The target, a GRF-type domain-containing protein from Anisodus (possibly one domain of it): MFQVSCSSQMRCYCGMIANQFTSTTTSNPGRKFFKCPKPKRSSCGYWQWEDEEYIESFAGELMSSLDTFKNVIANLKSERDKLKEEIGALKGINQAEMNKVLKMRVFMMISWALFVAASIMK

The starting design, a 67-residue minibinder: LKAAMRMLRSILRFVQRILKMMEDSMPDVPGGENRARSERIMRLLRRIIRSIKEALAMLADLEASLN

Co-folded model of the target and the binder:
């Protein structure tokens, strides 16, 4: 439910303060609107639903909030991409350390096997 | 992320209902000049609908990449 200040006065295209009426049509019963105060023949034709000003204000605020929200999502995607890059780099470092350990173990096993073989030939 | 997407879908339905109300109200609006404000508001609401759908797509993409 929106809070609406009903103190604002609407002016028609003639500059006169528009009269407020209540719709009795079956499609919009009870909806209020503003209309030029002049008779129909001399009227400037001004006509507006009362709630459209409120709807327009709401739409503006919602669009602004959505723009802010979309920026937050974009920032989160950027942080996610940075974290994925960091994780990939760390995995590469970890893999390199494991490869070094494996190479050292293979070298030690070969050296031990050569030592044993030399001992048997004596 | 699921809660944010649910909230956006609720807002989307609300905005769509407002847009439909305005479209159904256009026959009661006399004259072409008086309809200009209503048409501007409806265009803004349609832009909002597109923006919400884009935000939902962005959230869905982000959710998929986290799984």
């Amino acid at each position: 439910m929106f809070q609406v200040s009903c103190s604002s006065q609407m002016r028609c295209y003639c500059g006169m303060i528009a009269n407020q009426f209540t719709s009795t049509t079956t499609s919009n019963p009870g909806r209020k609107f503003f209309k030029c105060p002049k008779p129909k023949r001399s009227s400037c034709g001004y006509w507006q639903w009362e709630d459209e000003e409120y709807i327009e204000s709401f739409a503006g605020e919602l669009m602004s909030s959505l723009d802010t929200f979309k920026n937050v999502i974009a920032n989160l995607k950027s942080e996610r991409d940075k974290l994925k890059e960091e994780i990939g780099a760390l995995k590469g470092i970890n893999q390199a350390e494991m490869n070094k350990v494996l190479k050292m173990r293979v070298f030690m096993m070969i050296s031990w096997a050569l030592f044993v073989a030399a001992s048997i030939m004596k | 992320l699921k809660a944010a997407m649910r909230m956006l879908r609720s807002i989307l339905r609300f905005v769509q209902r407002i847009l439909k109300m305005m479209e159904d109200s256009m026959p009661d609006v006399p004259g072409g000049e008086n309809r200009a404000r209503s048409e501007r508001i409806m265009r803004l609401l349609r832009r909002i609908i597109r923006s919400i759908k884009e935000a939902l797509a962005m959230l869905a993409d982000l959710e998929a990449s986290l799984n």

The site has two parts. Target loops and strands present Y13, R31 and G45 through W49, while a helical stretch runs from acidic E52 and E56, past nonpolar F58, L62, L66 and F69, to basic K70, K77 and R80. The binder meets them with two helices and a connecting loop. All structures and binding outcomes here come from computation, and none is a measurement. Each variant is built on the incumbent, the best design so far, and compared with it.

Problem: What follows from changing the binder's P to F at position 30, S to F at 51 and M to L at 58?

Solution: The set is expected to hurt. Loop residue P30 rests on target W47, S51 hydrogen-bonds to target K70, and M58 lies against target K70 and I73. The variant cannot be placed reliably, so the cause is unclear.

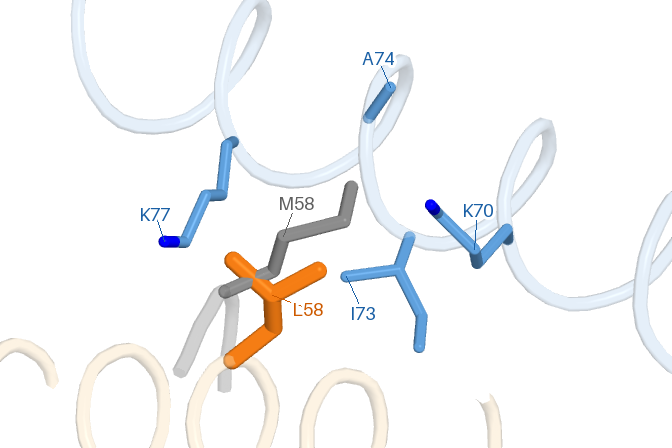
M to L at position 58 near target K70 and I73, with the old side chain gray, the new orange and target residues blue. In every panel, a dashed line is a polar contact in that particular model; some don't hold up in repeat predictions, and the text doesn't count them.

Problem: How does the binder fare with S to T at position 25, E to L at 33, R to L at 47 and A to R at 55?

Solution: It is inferior by the score, and its pose is uncertain. Originally S25 hydrogen-bonds to target R31, E33 grazes target Y13 and R47 meets target M63. A55 sits by target K70 and I73, where arginine might meet crowding or like charge.

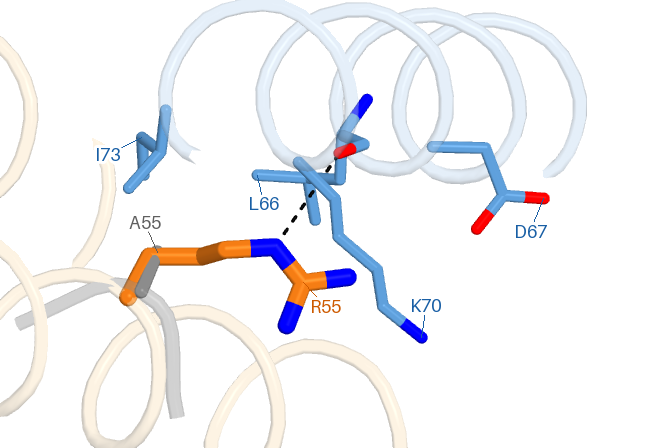
A to R at position 55, with target L66, D67, K70 and I73.

Problem: What about D to I at position 28, V to F at 29, N to L at 34 and L to I at 59?

Solution: These are computed to be unfavorable, with no dependable pose. D28 hydrogen-bonds to target T25 and N28, and N34 to target Y13 and the backbone of G45 and W47. Nonpolar replacements cannot make those bonds, a possible cause, though V29's contact with target W47 and L59's with target F69 and I73 are also at stake.

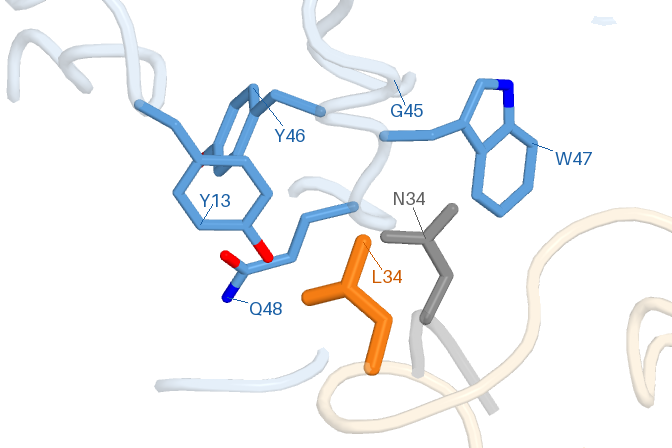
N to L at position 34, with target Y13 and G45 through Q48.

Problem: Where do E to P at position 33, R to Q at 37, I to A at 48 and S to A at 65 lead?

Solution: They are expected to hurt, and the complex is unresolved. Glutamine lacks the charge for R37's salt bridge to target E56. Alanines cannot match I48's reach to target A59, L62 and M63, or S65's hydrogen bond to target R80. Proline may also strain the second helix.

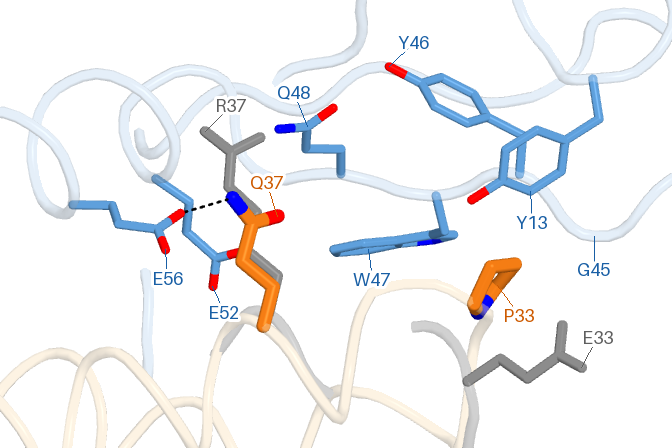
R to Q at position 37 and E to P at 33, with target Y13, Q48 and E56.

Problem: What does A to I at position 55, in the second helix, do alone?

Solution: It is computed to be about neutral. Alanine only brushes target K70 and I73, whereas isoleucine settles against target L66, F69 and K70. The fuller contact brings no clear gain, and the starting design remains the incumbent.

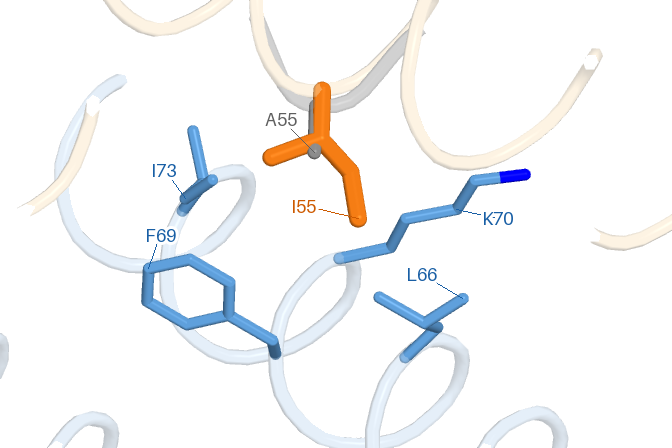
A to I at position 55, the old binder overlaid on the new pose, with target L66, F69 and K70.

Problem: What happens with S to L at position 38, in the same helix?

Solution: This is expected to help, and the variant becomes the incumbent. Serine's hydrogen bond to target E52 gives way to leucine lying against target W49 and E52. Binder R37 gains a salt bridge to E52 and a hydrogen bond to the target's W47 backbone, while binder N34 loses its backbone bonds. Better nonpolar cover or the rearranged arginine could explain the gain.

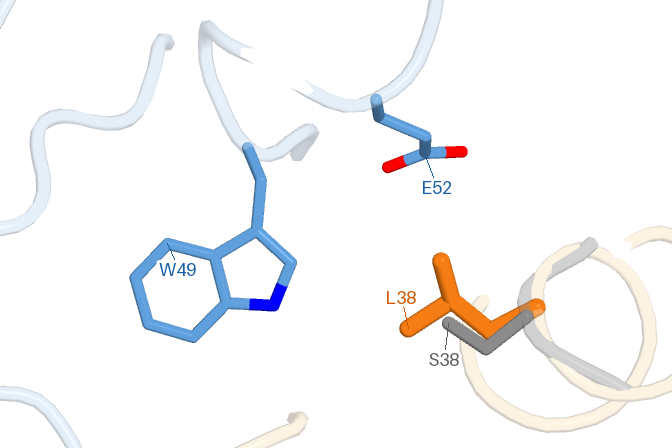
S to L at position 38, the old binder overlaid on the new pose, with target W49 and E52.

Problem: How do E to R at position 33, I to R at 41, S to L at 51 and A to I at 55 combine?

Solution: The combination is superior by the score, and all four carry forward. R41 keeps isoleucine's contact with target E52 and E56 and adds salt bridges to them and to E53, a natural match for this acidic patch. R33 leans on target Y13. L51 trades a hydrogen bond to target K70 for contact with target L66, which I55 also covers. Binder L38 leaves target W49. No single change can claim the credit.

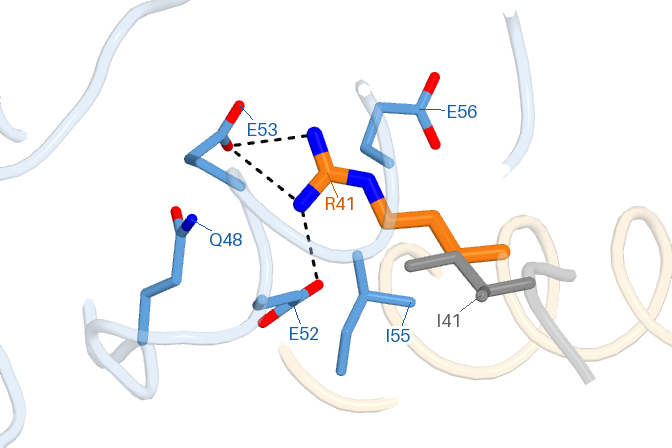
I to R at position 41, with target E52, E53 and E56.

Problem: What comes of N to K at position 34, R to I at 37 and R to Q at 41?

Solution: They are computed to be strongly unfavorable, leaving no trustworthy pose. In the incumbent, N34 and R37 hydrogen-bond to target Y13 and the W47 backbone, and both arginines pair with target glutamates. Disrupting this whole polar network probably explains the drop.

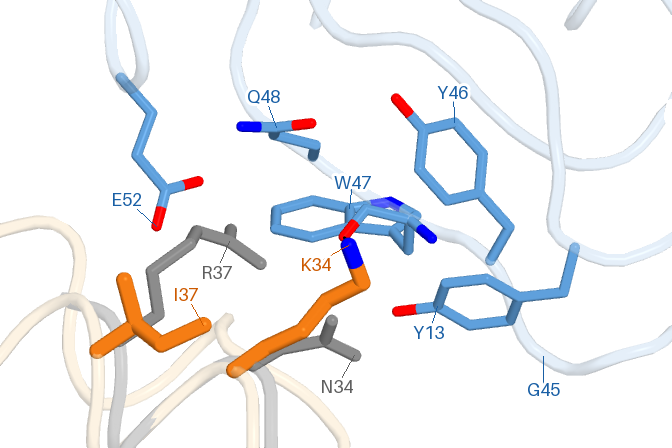
N to K at position 34 and R to I at 37, with target Y13, W47 and E52.

Problem: How does the design respond to M to F at position 7, V to M at 29, P to G at 30 and M to E at 58?

Solution: It is about level by the score, so the incumbent stays. Position 7 makes no lasting contact either way. The loop lets go of target W47, and E58 only skims target K70, I73 and K77, where methionine lay against K70, I73 and A74. These contacts may be dispensable, or offset by new ones, such as binder L66 against target R80.

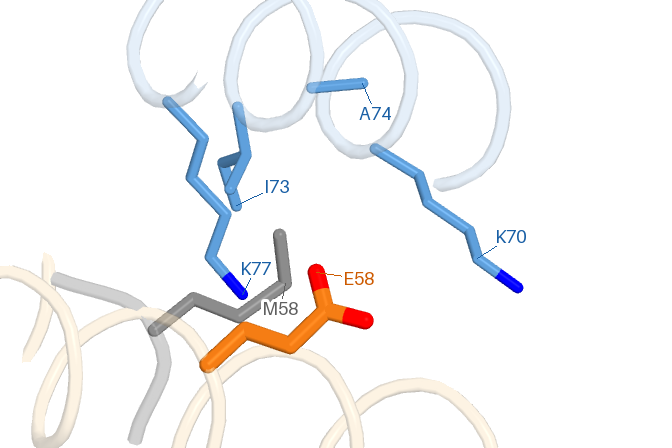
M to E at position 58, with target K70, I73, A74 and K77.

Problem: What is the effect of L to I at position 1, L to Y at 8, P to E at 30 and R to G at 37?

Solution: The set is expected to hurt badly, and placement is unreliable. L1 has no stable partner, but L8 touches target F69 and P30 touches target W47. Glycine erases R37's side-chain bonds and may loosen the helix, making it a plausible but unproven cause.

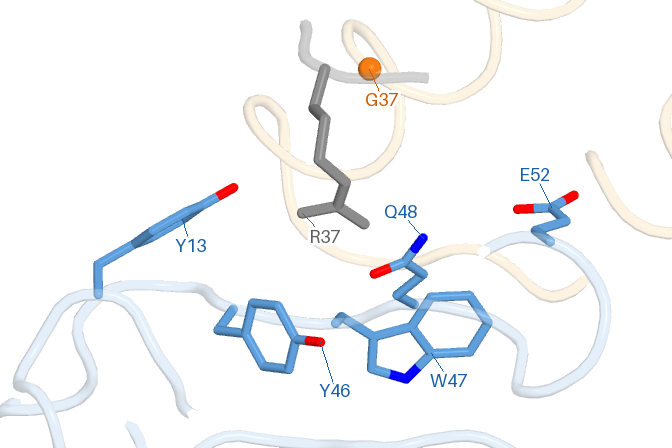
R to G at position 37, with target Y13, W47, Q48 and E52.

Problem: What do F to K at position 14, D to Y at 28, L to K at 51 and L to F at 66 bring?

Solution: The result is inferior by the score. K14 loses phenylalanine's contact with target F58, and Y28 loses the hydrogen bonds to target S27 and N28. K51 still touches target L66 and forms a salt bridge to target D67, but sits near like-charged target K70. F66 reaches target L102 and V106. The gains apparently fail to cover the losses.

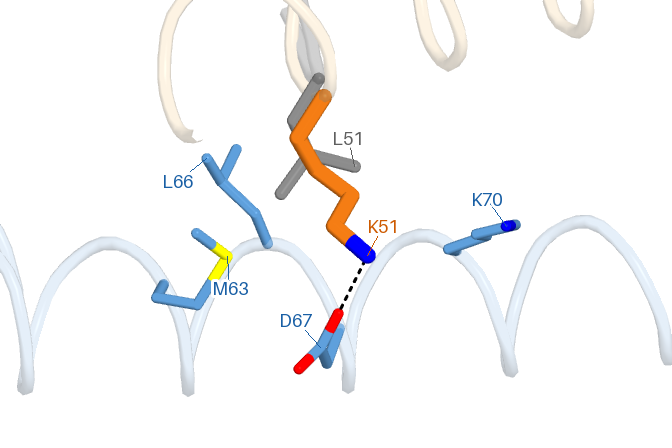
L to K at position 51, with target M63, L66, D67 and K70.

Problem: What about L to R at position 66, near the binder's end?

Solution: It is expected to make little difference and is not kept. Neither side chain holds a lasting contact with the target, which probably explains the tolerance.

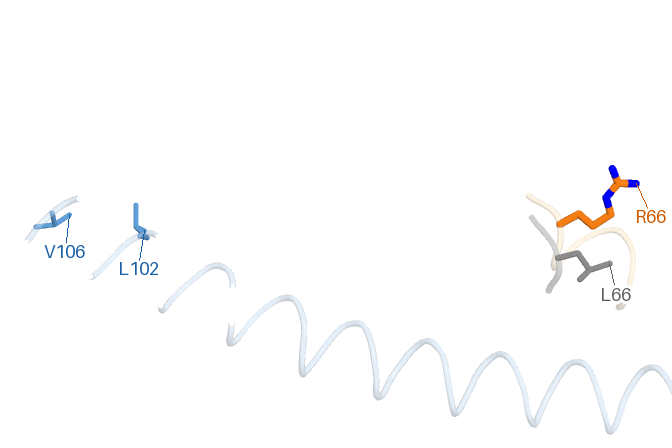
L to R at position 66, with target L102 and V106.

Problem: How does R to L at position 47 fare alone?

Solution: The score hardly moves, and the incumbent stands. Arginine rests against target M63, while leucine only grazes it, suggesting that this contact contributes little.

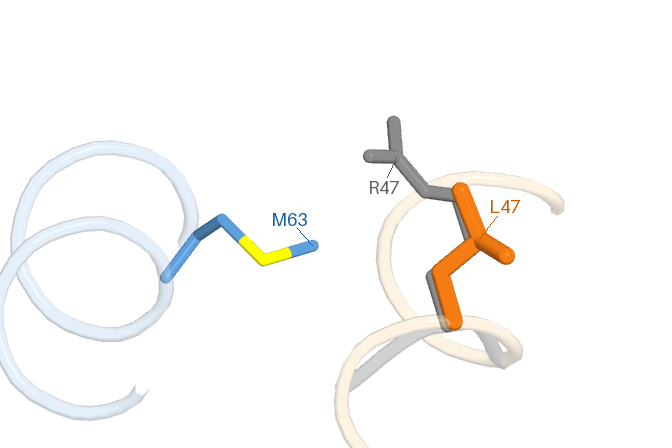
R to L at position 47, with target M63.

Problem: What follows from P to G at position 27, L to G at 44 and E to D at 63?

Solution: These are computed to be favorable, giving a new incumbent. Positions 27 and 63 stay out of regular contact with the target. Position 44 gives up leucine's contact with target A59, and glycine merely brushes target M63. The contacts do not explain the improvement.

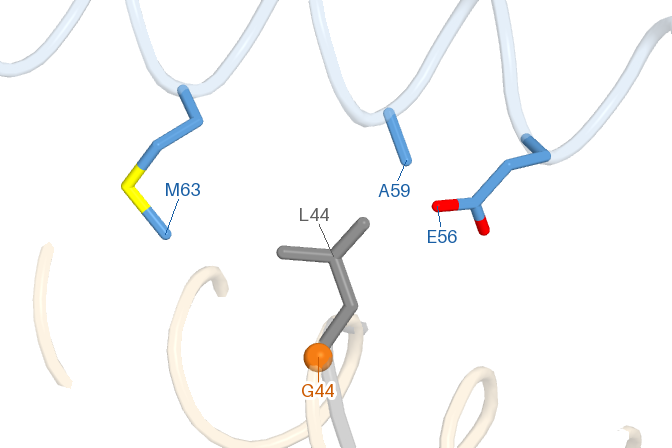
L to G at position 44, with target E56, A59 and M63.

Problem: Where do V to Y at position 29, R to W at 33, R to M at 37 and I to L at 55 leave the design?

Solution: It is far inferior by the score, with no credible pose. Larger aromatics replace V29 by target W47 and R33 by target Y13, and leucine reshapes the side chain facing target L66, F69 and K70. Methionine cannot form R37's salt bridge to target E52, again a possible cause.

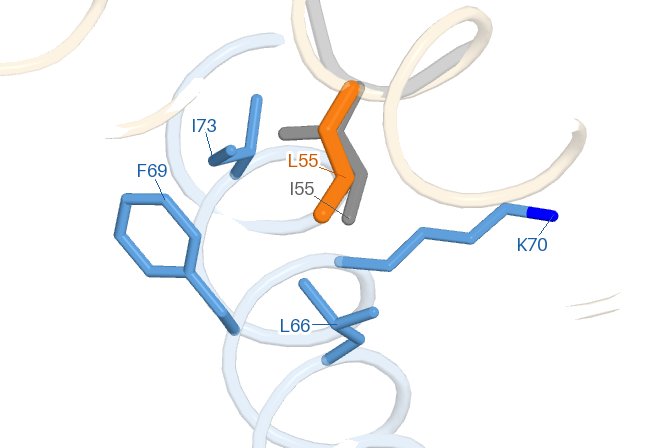
I to L at position 55, the variant overlaid on the earlier pose, with target L66, F69 and K70.

Problem: What happens with L to A at position 8, R to A at 37, L to V at 51 and E to R at 54?

Solution: This is expected to hurt greatly, and the binder's position is uncertain. Smaller side chains replace L8 and L51, which touch target F69 and L66 respectively. R37's polar side chain disappears, and R54 puts a positive charge where glutamate paired with target K70. Any of these could contribute.

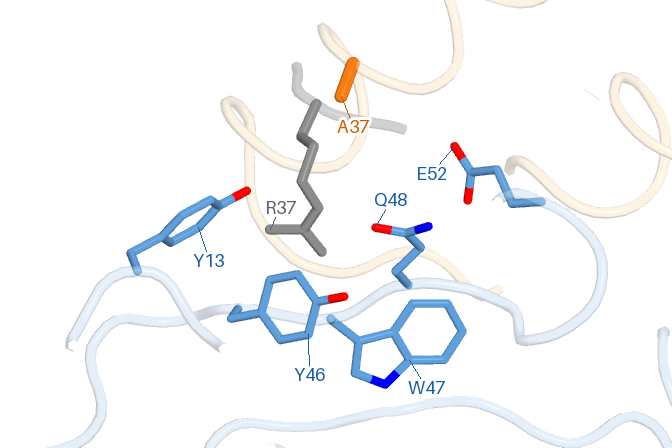
R to A at position 37, with target Y13, W47, Q48 and E52.

Problem: What does F to M at position 14, in the first helix, do?

Solution: It is computed to be roughly neutral and is not adopted. Methionine retains the contact with target F58, so an aromatic ring seems unnecessary here.

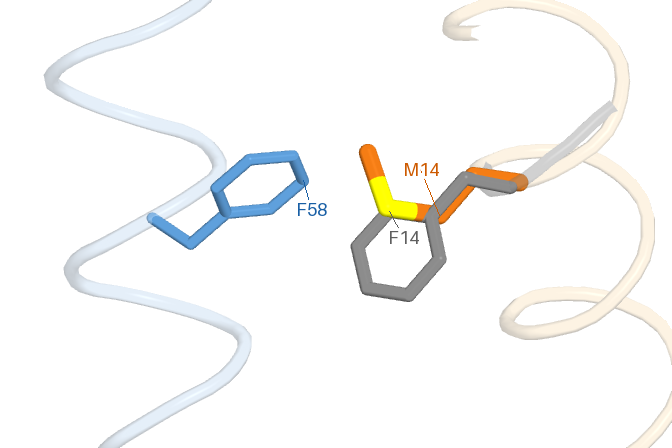
F to M at position 14, with target F58.

The best design overall carries G27, R33, L38, R41, G44, L51, I55 and D63. It is far superior to the start by the score, and its interface is predicted with confidence.

Its sequence: LKAAMRMLRSILRFVQRILKMMEDSMGDVPGGRNRARLERRMRGLRRIIRLIKEILAMLADLDASLN

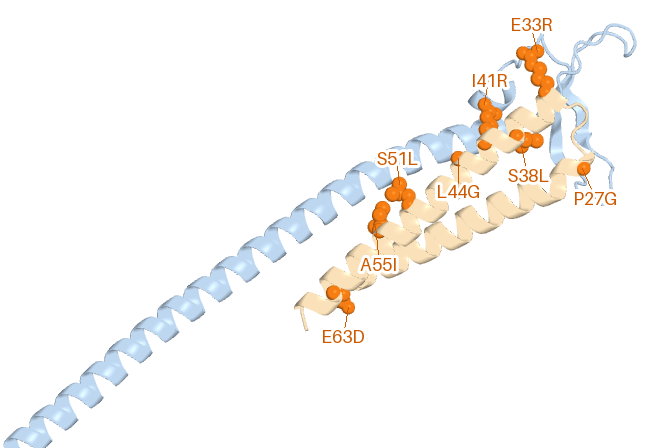
The final complex, target pale blue and binder pale orange, with side chains that differ from the start as orange spheres.

The predictions favor a polar network at the start of the binder's second helix: N34 and R37 bonding to target Y13 and the nearby backbone, with R37 and R41 facing the acidic patch of target E52, E53 and E56. Every variant replacing N34 or R37 fares worse, although each also carries other changes. Leucine at 38, against target E52, is the only change computed to help alone.

Along the target's helical stretch, the favored design places nonpolar side chains at binder positions 8, 11, 14, 18, 48, 51, 52 and 55, covering target I55, F58, L62, M63, L66 and F69. Binder E54 and D61 then complement target K70, K77 and R80. Binder positions 47 and 66 appear tolerant. The predictions argue against stripping the polar network, putting charges into the nonpolar face or placing positive residues beside target K70, though these cautions all rest on combined changes.